The target is a SnoaL-like domain-containing protein.

Target sequence: MNTQDVANQWKTMCEQGKNLECIEQLYAENIVSREMPGMPNEVTTGKQNVWNKSKAWEDSVESVHASEIGEPVVAGNFFTAKMGFDCTFKEGGRQKMEEVCVYEVKDGKITSEQYFYSMP

Starting nanobody, numbered sequentially along the chain: EVQLLESGGGEVQPGGSLRLSCAASGFTSGLDDASWYRQAPGKQREWVSVIEDDGSTKYAESVKGRFTISRDNAKNTLYLQMSSLRAEDTAVYYCAKPLNAYSPGAIHYWGQGTLVTVKP

Folding the sequences together gives this model.
Amino acid sequence: MNTQDVANQWKTMCEQGKNLECIEQLYAENIVSREMPGMPNEVTTGKQNVWNKSKAWEDSVESVHASEIGEPVVAGNFFTAKMGFDCTFKEGGRQKMEEVCVYEVKDGKITSEQYFYSMP
Amino acid sequence: EVQLLESGGGEVQPGGSLRLSCAASGFTSGLDDASWYRQAPGKQREWVSVIEDDGSTKYAESVKGRFTISRDNAKNTLYLQMSSLRAEDTAVYYCAKPLNAYSPGAIHYWGQGTLVTVKP
């Protein structure tokens, strides 16, 4: 799969709420996931650890009111998309957020992800 | 209901010191991954320091060696000891608690902020 194919499959799976399956199928074993500076787990290395991170996030959600996955923009071996959600969390109530993530693709797998978001 | 309440801000001369406090309540994870941010006039909110669940500490390069984060779990209070203060440290300081340690696009609980002004 080329980068556009990976981006398309990523979007389809994320829109279907298949975030853990997306990691299982599209992420490289040596994936590097980066949050912004100062976040807990600023760097997470390895597919299992990234899967565990996504699982913990899903387990923190009480209910989902809305989510949005933007159309991916592809350039070379990278794609980026805007993501948004409006969720009620088990600890902390209802919150909305938007973020951008940049994904790097090699050999049909996502090898890095970098999240960007504004602090409120 | 969760709450974060900062205090200890004020005016100080260059080279001076201040100690900020953040009283936390309602968090089942206590002060794990509690952090300080700041926002100078006309600027985006920026990360200052974090104390992680294992007690390790990290600092933004601009404050390293001058600021010390600490916590008192018995009092549910986060501290920021600021020394060698400079004009560029003038900002509203916020304490923050992430929704969880593994959150992509991390949602934070924020206090109301406390103003620190470094005057000539």

All structures and binding outcomes described here are computed predictions, not measurements.

## Variant 1: Y102W

Binder Y102, in CDR3, rests against K53 and A56 on a target helix. What happens when Y102W enlarges its ring?

Result: Predicted binding is about the same, and the starting design remains the parent. W102 meets the same target residues, so the extra ring surface seems to add little.

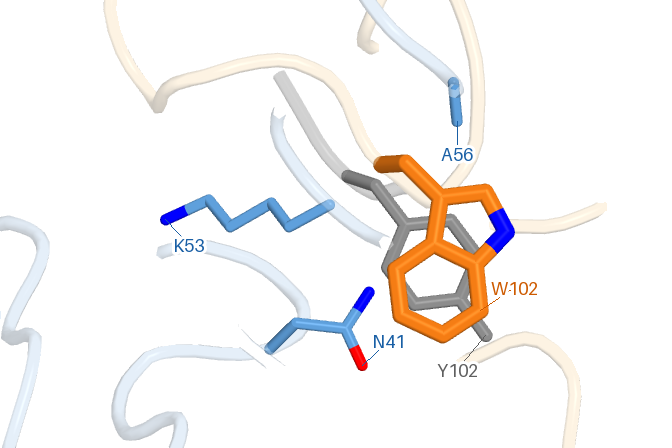
Y102W beside target N41, K53 and A56, with the old side chain gray, the new one orange and target residues blue. Each close-up shows one of several predicted models, with close polar atoms joined by dashes; only those that persist from model to model count as bonds in the text.

## Variant 2: A106V

Binder A106, in CDR3, only grazes target M39, M97 and Y117. How does the bulkier A106V fare?

Result: The variant is a poorer predicted binder and is dropped. It cannot be placed reliably on the target, so no contacts explain the loss.

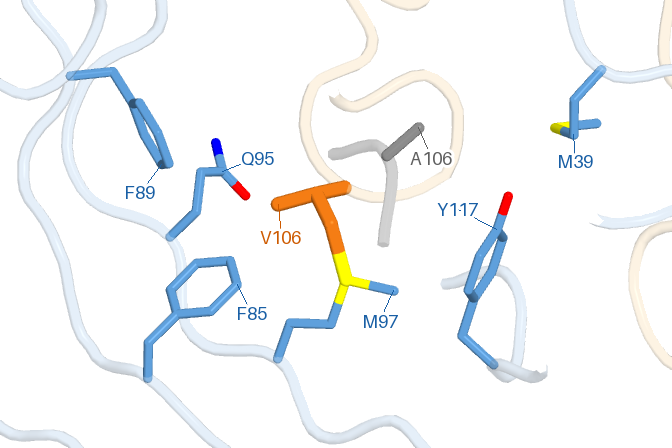
A106V with target M39, F85, F89, Q95, M97 and Y117.

## Variant 3: Y102D/I107L/H108G

In the binder's CDR3, Y102 touches target K53 and A56, I107 lies against target F85, F89 and Q95, and H108 meets target M39. What does Y102D/I107L/H108G do?

Result: It is a comparable predicted binder, and the parent stays. D102 keeps the helix contacts, L107 shifts to target M97, and G108 has no lasting partner, while binder L99 picks up target Q95. None of the replaced side chains appears essential in this parent, though their effects could offset one another.

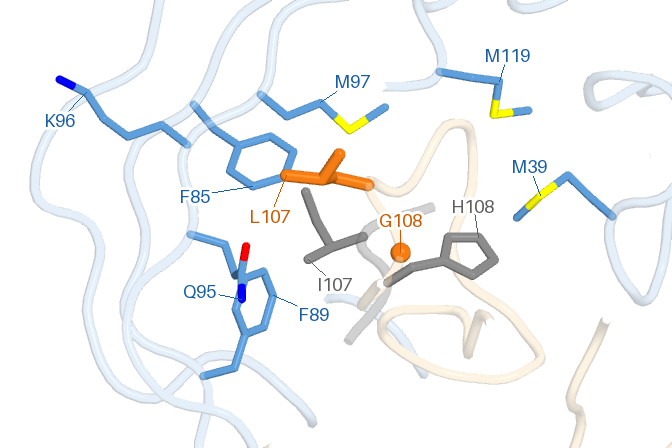
I107L and H108G with target M39, F85, F89, Q95, M97 and M119.

## Variant 4: D33W

Binder D33, in CDR1, sits against P40 in a target loop. What follows when D33W trades its acid group for a large aromatic ring?

Result: This gives a better predicted binder, which becomes the parent. W33 covers target M39 as well as P40. Both are nonpolar, so they probably suit a broad indole ring more than a charged carboxylate.

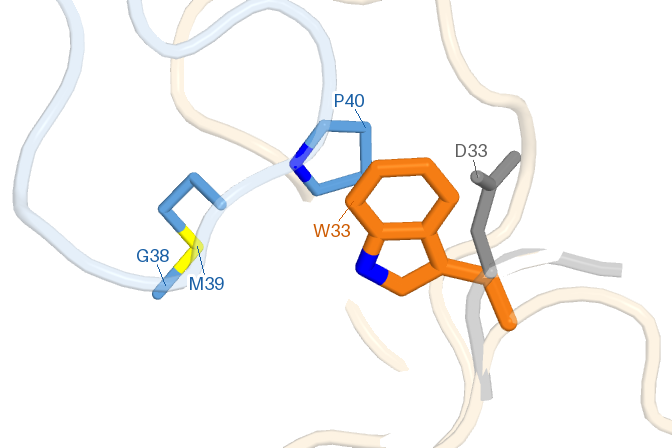
D33W beside target G38, M39 and P40.

## Variant 5: K58R/S103V/G105R

Binder K58, in CDR2, forms a salt bridge with target E42. In CDR3, S103 brushes target N41 and W57, and G105 makes a backbone hydrogen bond to target E35. What is the effect of K58R/S103V/G105R?

Result: The variant is a better predicted binder, and all three edits carry forward. R58 keeps the salt bridge, and V103 settles against target W57 and S60. R105 lies along target E35, E99, Y115 and Y117, pairing with both glutamates and hydrogen bonding to Y115.

A positive charge among acidic residues and a nonpolar group beside a tryptophan are both plausible gains, but this variant cannot separate them.

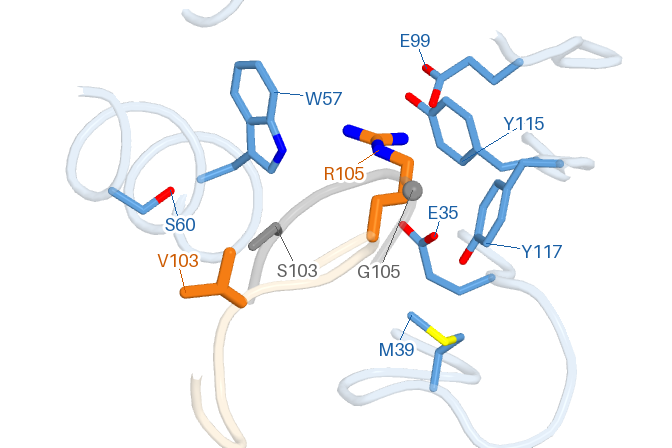
G105R and S103V with target E35, W57, S60, E99, Y115 and Y117.

## Variant 6: I107M

Binder I107 now touches target F89 and Q95. How does the longer, unbranched side chain of I107M compare?

Result: I107M makes a poorer predicted binder and is not kept. M107 holds on to target F89 but loses Q95. A compact, branched side chain may fit this parent more readily than flexible methionine, in keeping with the earlier tolerance of leucine.

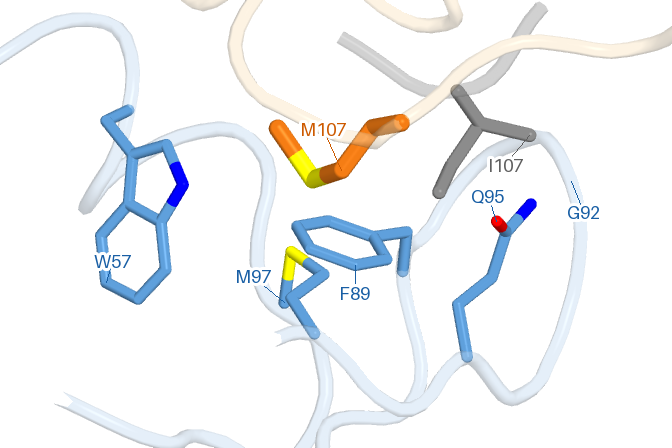
I107M with target W57, F89, G92, Q95 and M97.

## Variant 7: R58A/A101L/R105S

Binder R58 pairs with target E42, and binder R105 with target E35 and E99, while A101 in CDR3 scarcely reaches target P40. What comes of R58A/A101L/R105S?

Result: The combination is a poorer predicted binder, so the parent stands. L101 gains contact with target P40 and a backbone hydrogen bond to N41, but A58 has no stable partner and S105 rests only on target M97. Losing the salt bridges probably outweighs the gains, although neither arginine is tested alone here.

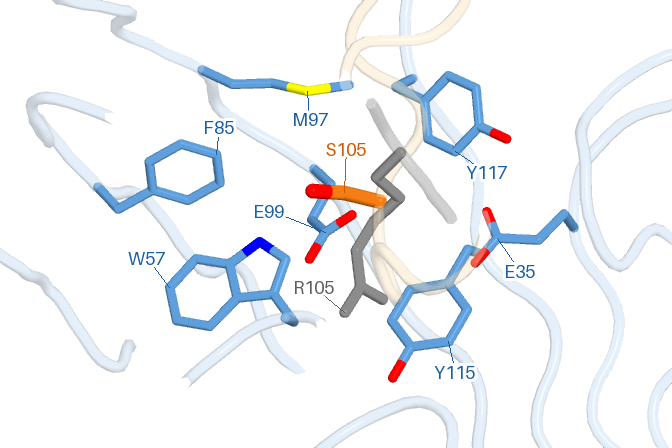
R105S with target E35, M97, E99, Y115 and Y117.

## Variant 8: A106P

In the current parent, binder A106 has no consistent contact with the target. What happens when A106P puts a ring into the CDR3 backbone?

Result: The variant is a far better predicted binder and becomes the parent. P106 nestles against F85, F89, Q95 and M97 on the target's strands. Elsewhere, binder W33 gains a hydrogen bond to the backbone of target G38, framework R45 reaches target M119, and V103 adds target A56. Binder H108 leaves target M39 and M119.

Proline probably both fills a largely nonpolar patch and holds the loop in a suitable shape. Nonpolar bulk alone is an unlikely explanation, given the earlier loss with valine.

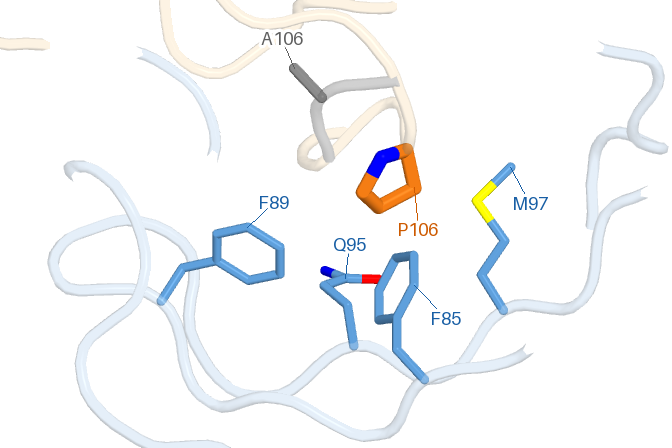
A106P with target F85, F89, Q95 and M97.

## Variant 9: P98V

Binder P98, near the start of CDR3, leans on target P40. How does P98V, similar in size but without the ring, perform?

Result: It is a far poorer predicted binder and is discarded. No dependable bound arrangement emerges, so contacts cannot supply a reason. One possibility is that this proline sets the path of CDR3.

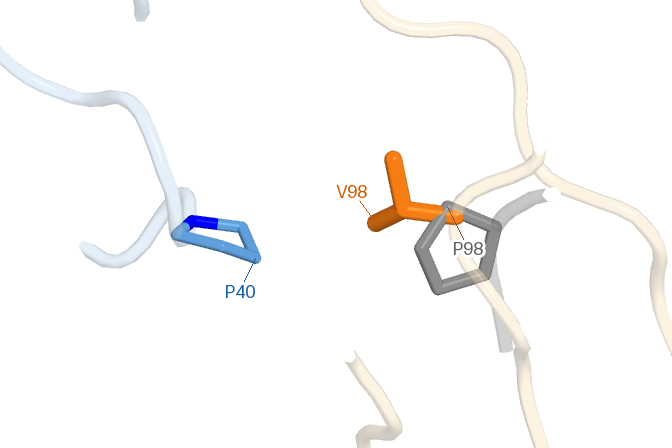
P98V beside target P40.

## Variant 10: P106R

Binder P106 sits on target F85, F89, Q95 and M97. What does a long, charged side chain do there in P106R?

Result: A far poorer predicted binder results, and proline stays. Of those partners, R106 keeps only M97, and the hydrogen bonds from binder W33 to target G38 and binder Y102 to target N41 disappear. Arginine probably suits the aromatic patch badly and also removes the backbone restraint.

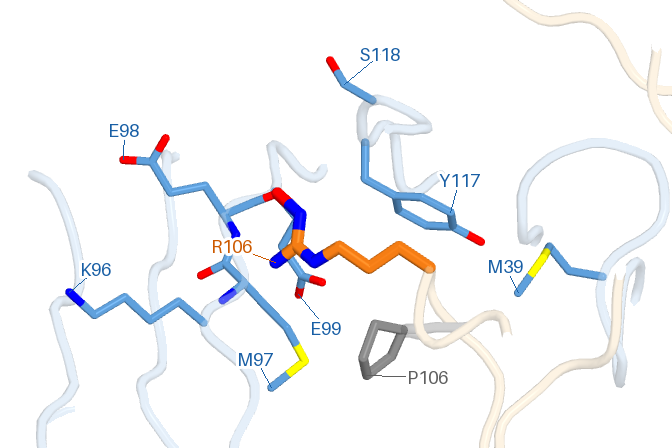
P106R with target M39, K96, M97, E98, E99 and Y117.

## Variant 11: L99I/Y102F/P106L

In the binder's CDR3, L99 touches target F89 and E91, Y102 makes a backbone hydrogen bond to target N41, and P106 covers target F85, F89, Q95 and M97. Where does L99I/Y102F/P106L lead?

Result: This variant is a far poorer predicted binder, and none of its edits is kept. I99 retains only target E91, F102 merely skims the surface, and L106 retains only target M97. Removing the proline is a likely contributor, since P106R shows similar losses, but the other edits may share the blame.

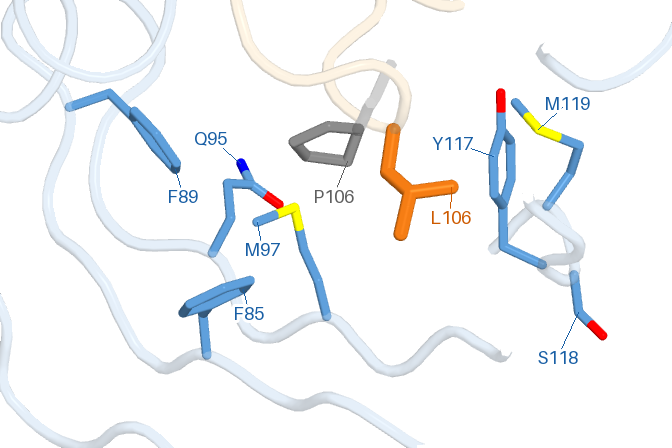
P106L with target F85, F89, Q95, M97, Y117 and M119.

## Variant 12: R105G

Binder R105 forms salt bridges with target E35 and E99 and lies against M97, Y115 and Y117. It also makes a backbone hydrogen bond to target W57 and sits near the like charge of target K53. What if R105G removes the side chain?

Result: The reversion is a poorer predicted binder, so arginine stays. G105 makes only faint contact with target E35, M39 and Y117. This single edit shows that R105 contributes, presumably because its charge pairing and packing outweigh any repulsion from K53.

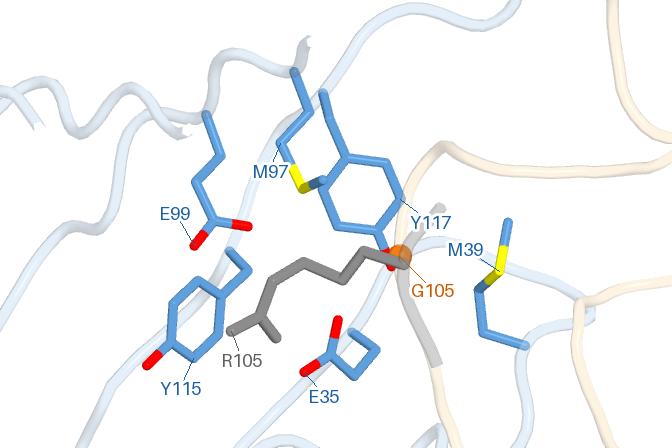
R105G with target E35, M39, M97, E99, Y115 and Y117.

## Variant 13: V50S

Binder V50, in CDR2, only just reaches target G38. What changes with the small, polar side chain of V50S?

Result: The variant is a poorer predicted binder and is set aside. S50 hydrogen bonds to the backbone of target G38, but binder W33 loses its own bond there, and binder V103 loses target S60. The new bond may simply replace an existing one, at the cost of valine's nonpolar bulk.

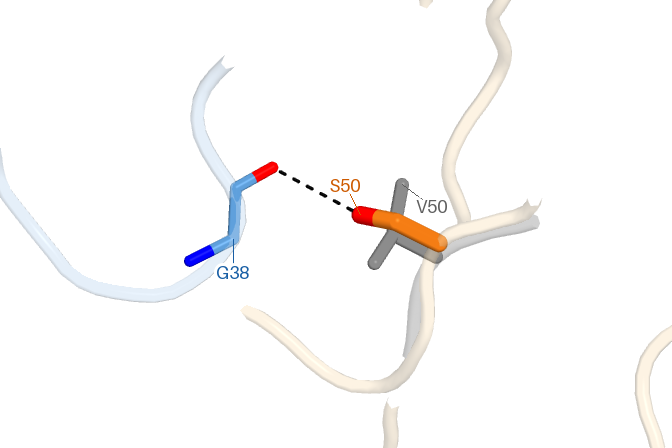
V50S beside target G38.

## Variant 14: V50T/P98Q/R105Q

Binder V50 grazes target G38, binder P98 rests on target P40, and binder R105 pairs with target E35 and E99. How does V50T/P98Q/R105Q, making each polar and neutral, turn out?

Result: It is a far poorer predicted binder, and the parent is unchanged. Its placement on the target is too uncertain to read contacts from. The loss agrees with the single edits at 98 and 105, but cannot be assigned to one position.

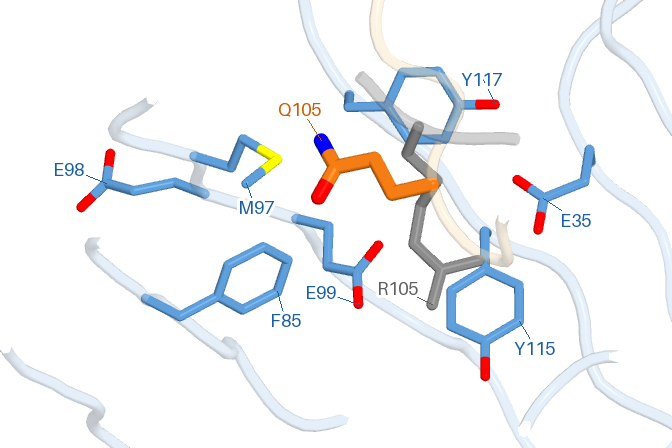
R105Q with target E35, M97, E99, Y115 and Y117.

## Variant 15: P104Y

Binder P104, in CDR3, fits against target E35, M39 and K53. What does P104Y bring with its aromatic ring and hydroxyl?

Result: The edit yields a far poorer predicted binder and is rejected. Y104 touches target E35, M39 and P40, hydrogen bonding to E35 and the P40 backbone. However, binder P98 loses target P40, and binder W33 and Y102 lose their hydrogen bonds. The large ring seems to make its contacts by unsettling its neighbors.

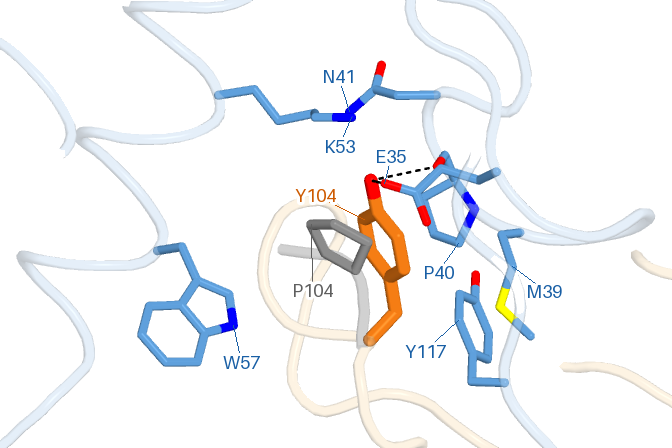
P104Y with target E35, M39, P40, N41 and K53.

## Variant 16: H108L

Binder H108 now lies against target F89, G92 and Q95. What happens when H108L makes it purely nonpolar?

Result: The variant is a far poorer predicted binder, so histidine stays. L108 moves to target M39, and the hydrogen bonds of binder W33 and Y102 are lost. Histidine's flat, polar ring may suit the mixed surface around F89 and Q95. Glycine is tolerated in variant 3, but H108 has a different partner in that parent, so its importance probably depends on the loop's arrangement.

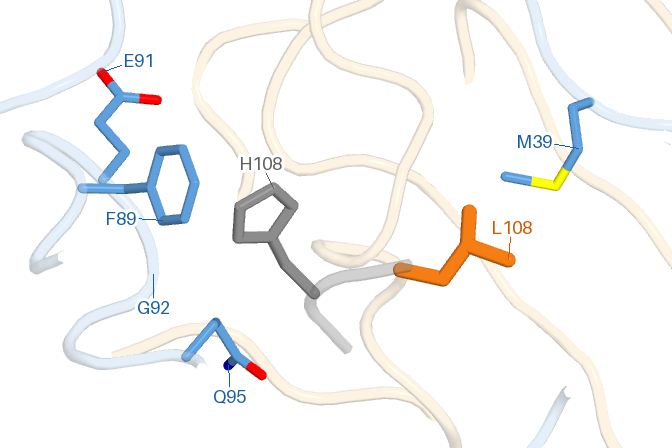
H108L with target M39, F89, E91, G92 and Q95.

## Variant 17: P104N

Binder P104 contacts target E35, M39 and K53. How does the small amide of P104N do in its place?

Result: It is a poorer predicted binder and is not kept. N104 touches target E35 and P40 and hydrogen bonds to the P40 backbone, but gives up M39 and K53, while binder V103 loses target A56. As with tyrosine, new hydrogen bonding apparently fails to make up for proline's fit and rigidity.

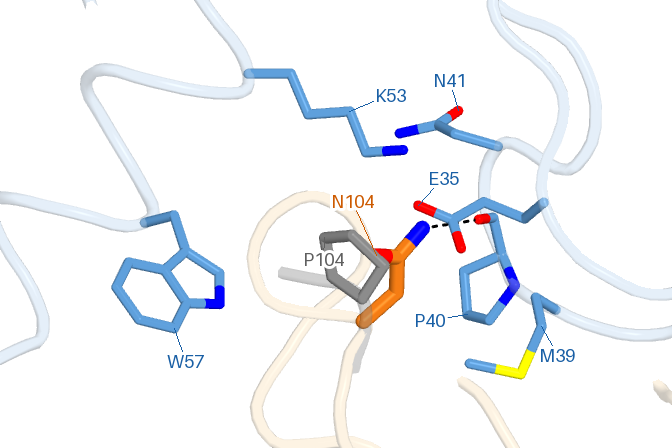
P104N with target E35, M39, P40, N41, K53 and W57.

## Which design comes out best?

Variant 8, carrying D33W/K58R/S103V/G105R/A106P, is the best overall. It is a far better predicted binder than the starting nanobody, and its interface is modelled with confidence.

Final sequence: EVQLLESGGGEVQPGGSLRLSCAASGFTSGLDWASWYRQAPGKQREWVSVIEDDGSTRYAESVKGRFTISRDNAKNTLYLQMSSLRAEDTAVYYCAKPLNAYVPRPIHYWGQGTLVTVKP

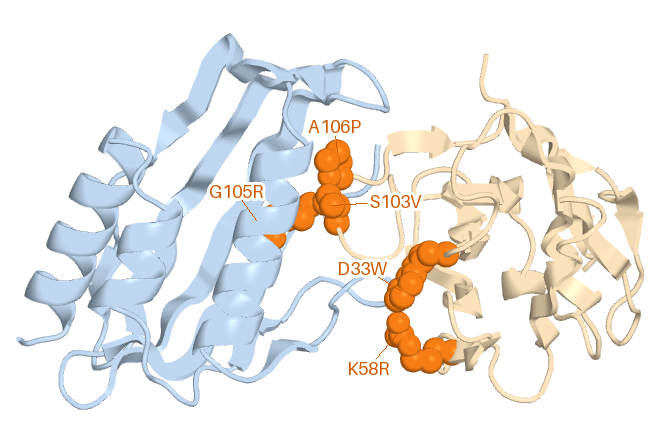
The final complex, with the target pale blue, the binder pale orange and the side chains of D33W/K58R/S103V/G105R/A106P as orange spheres.

## What does this target want from a binder?

The predictions favor a CDR3 with prolines at 98, 104 and 106, which probably supply shape as well as contact. P98 meets target P40, P104 fits target E35, M39 and K53, and P106 covers target F85, F89, Q95 and M97. They also favor a long, positive arginine at 105 for target E35 and E99, histidine at 108 against target F89, G92 and Q95, and a large aromatic residue at 33 over the target loop from G38 to P40.

Valine at 103 against the target helix and arginine at 58 opposite target E42 belong to the favored design, though neither is tested alone. Binder framework residues Y37, R45 and W110 gather around target M119, but their roles are untested. Position 102 appears tolerant, at least in the starting design.

The predictions argue against replacing those prolines, stripping the charge from 105, or putting leucine at 108. They also discourage adding a hydrogen bond at 50 or 104 when it comes at the expense of contacts the binder already makes.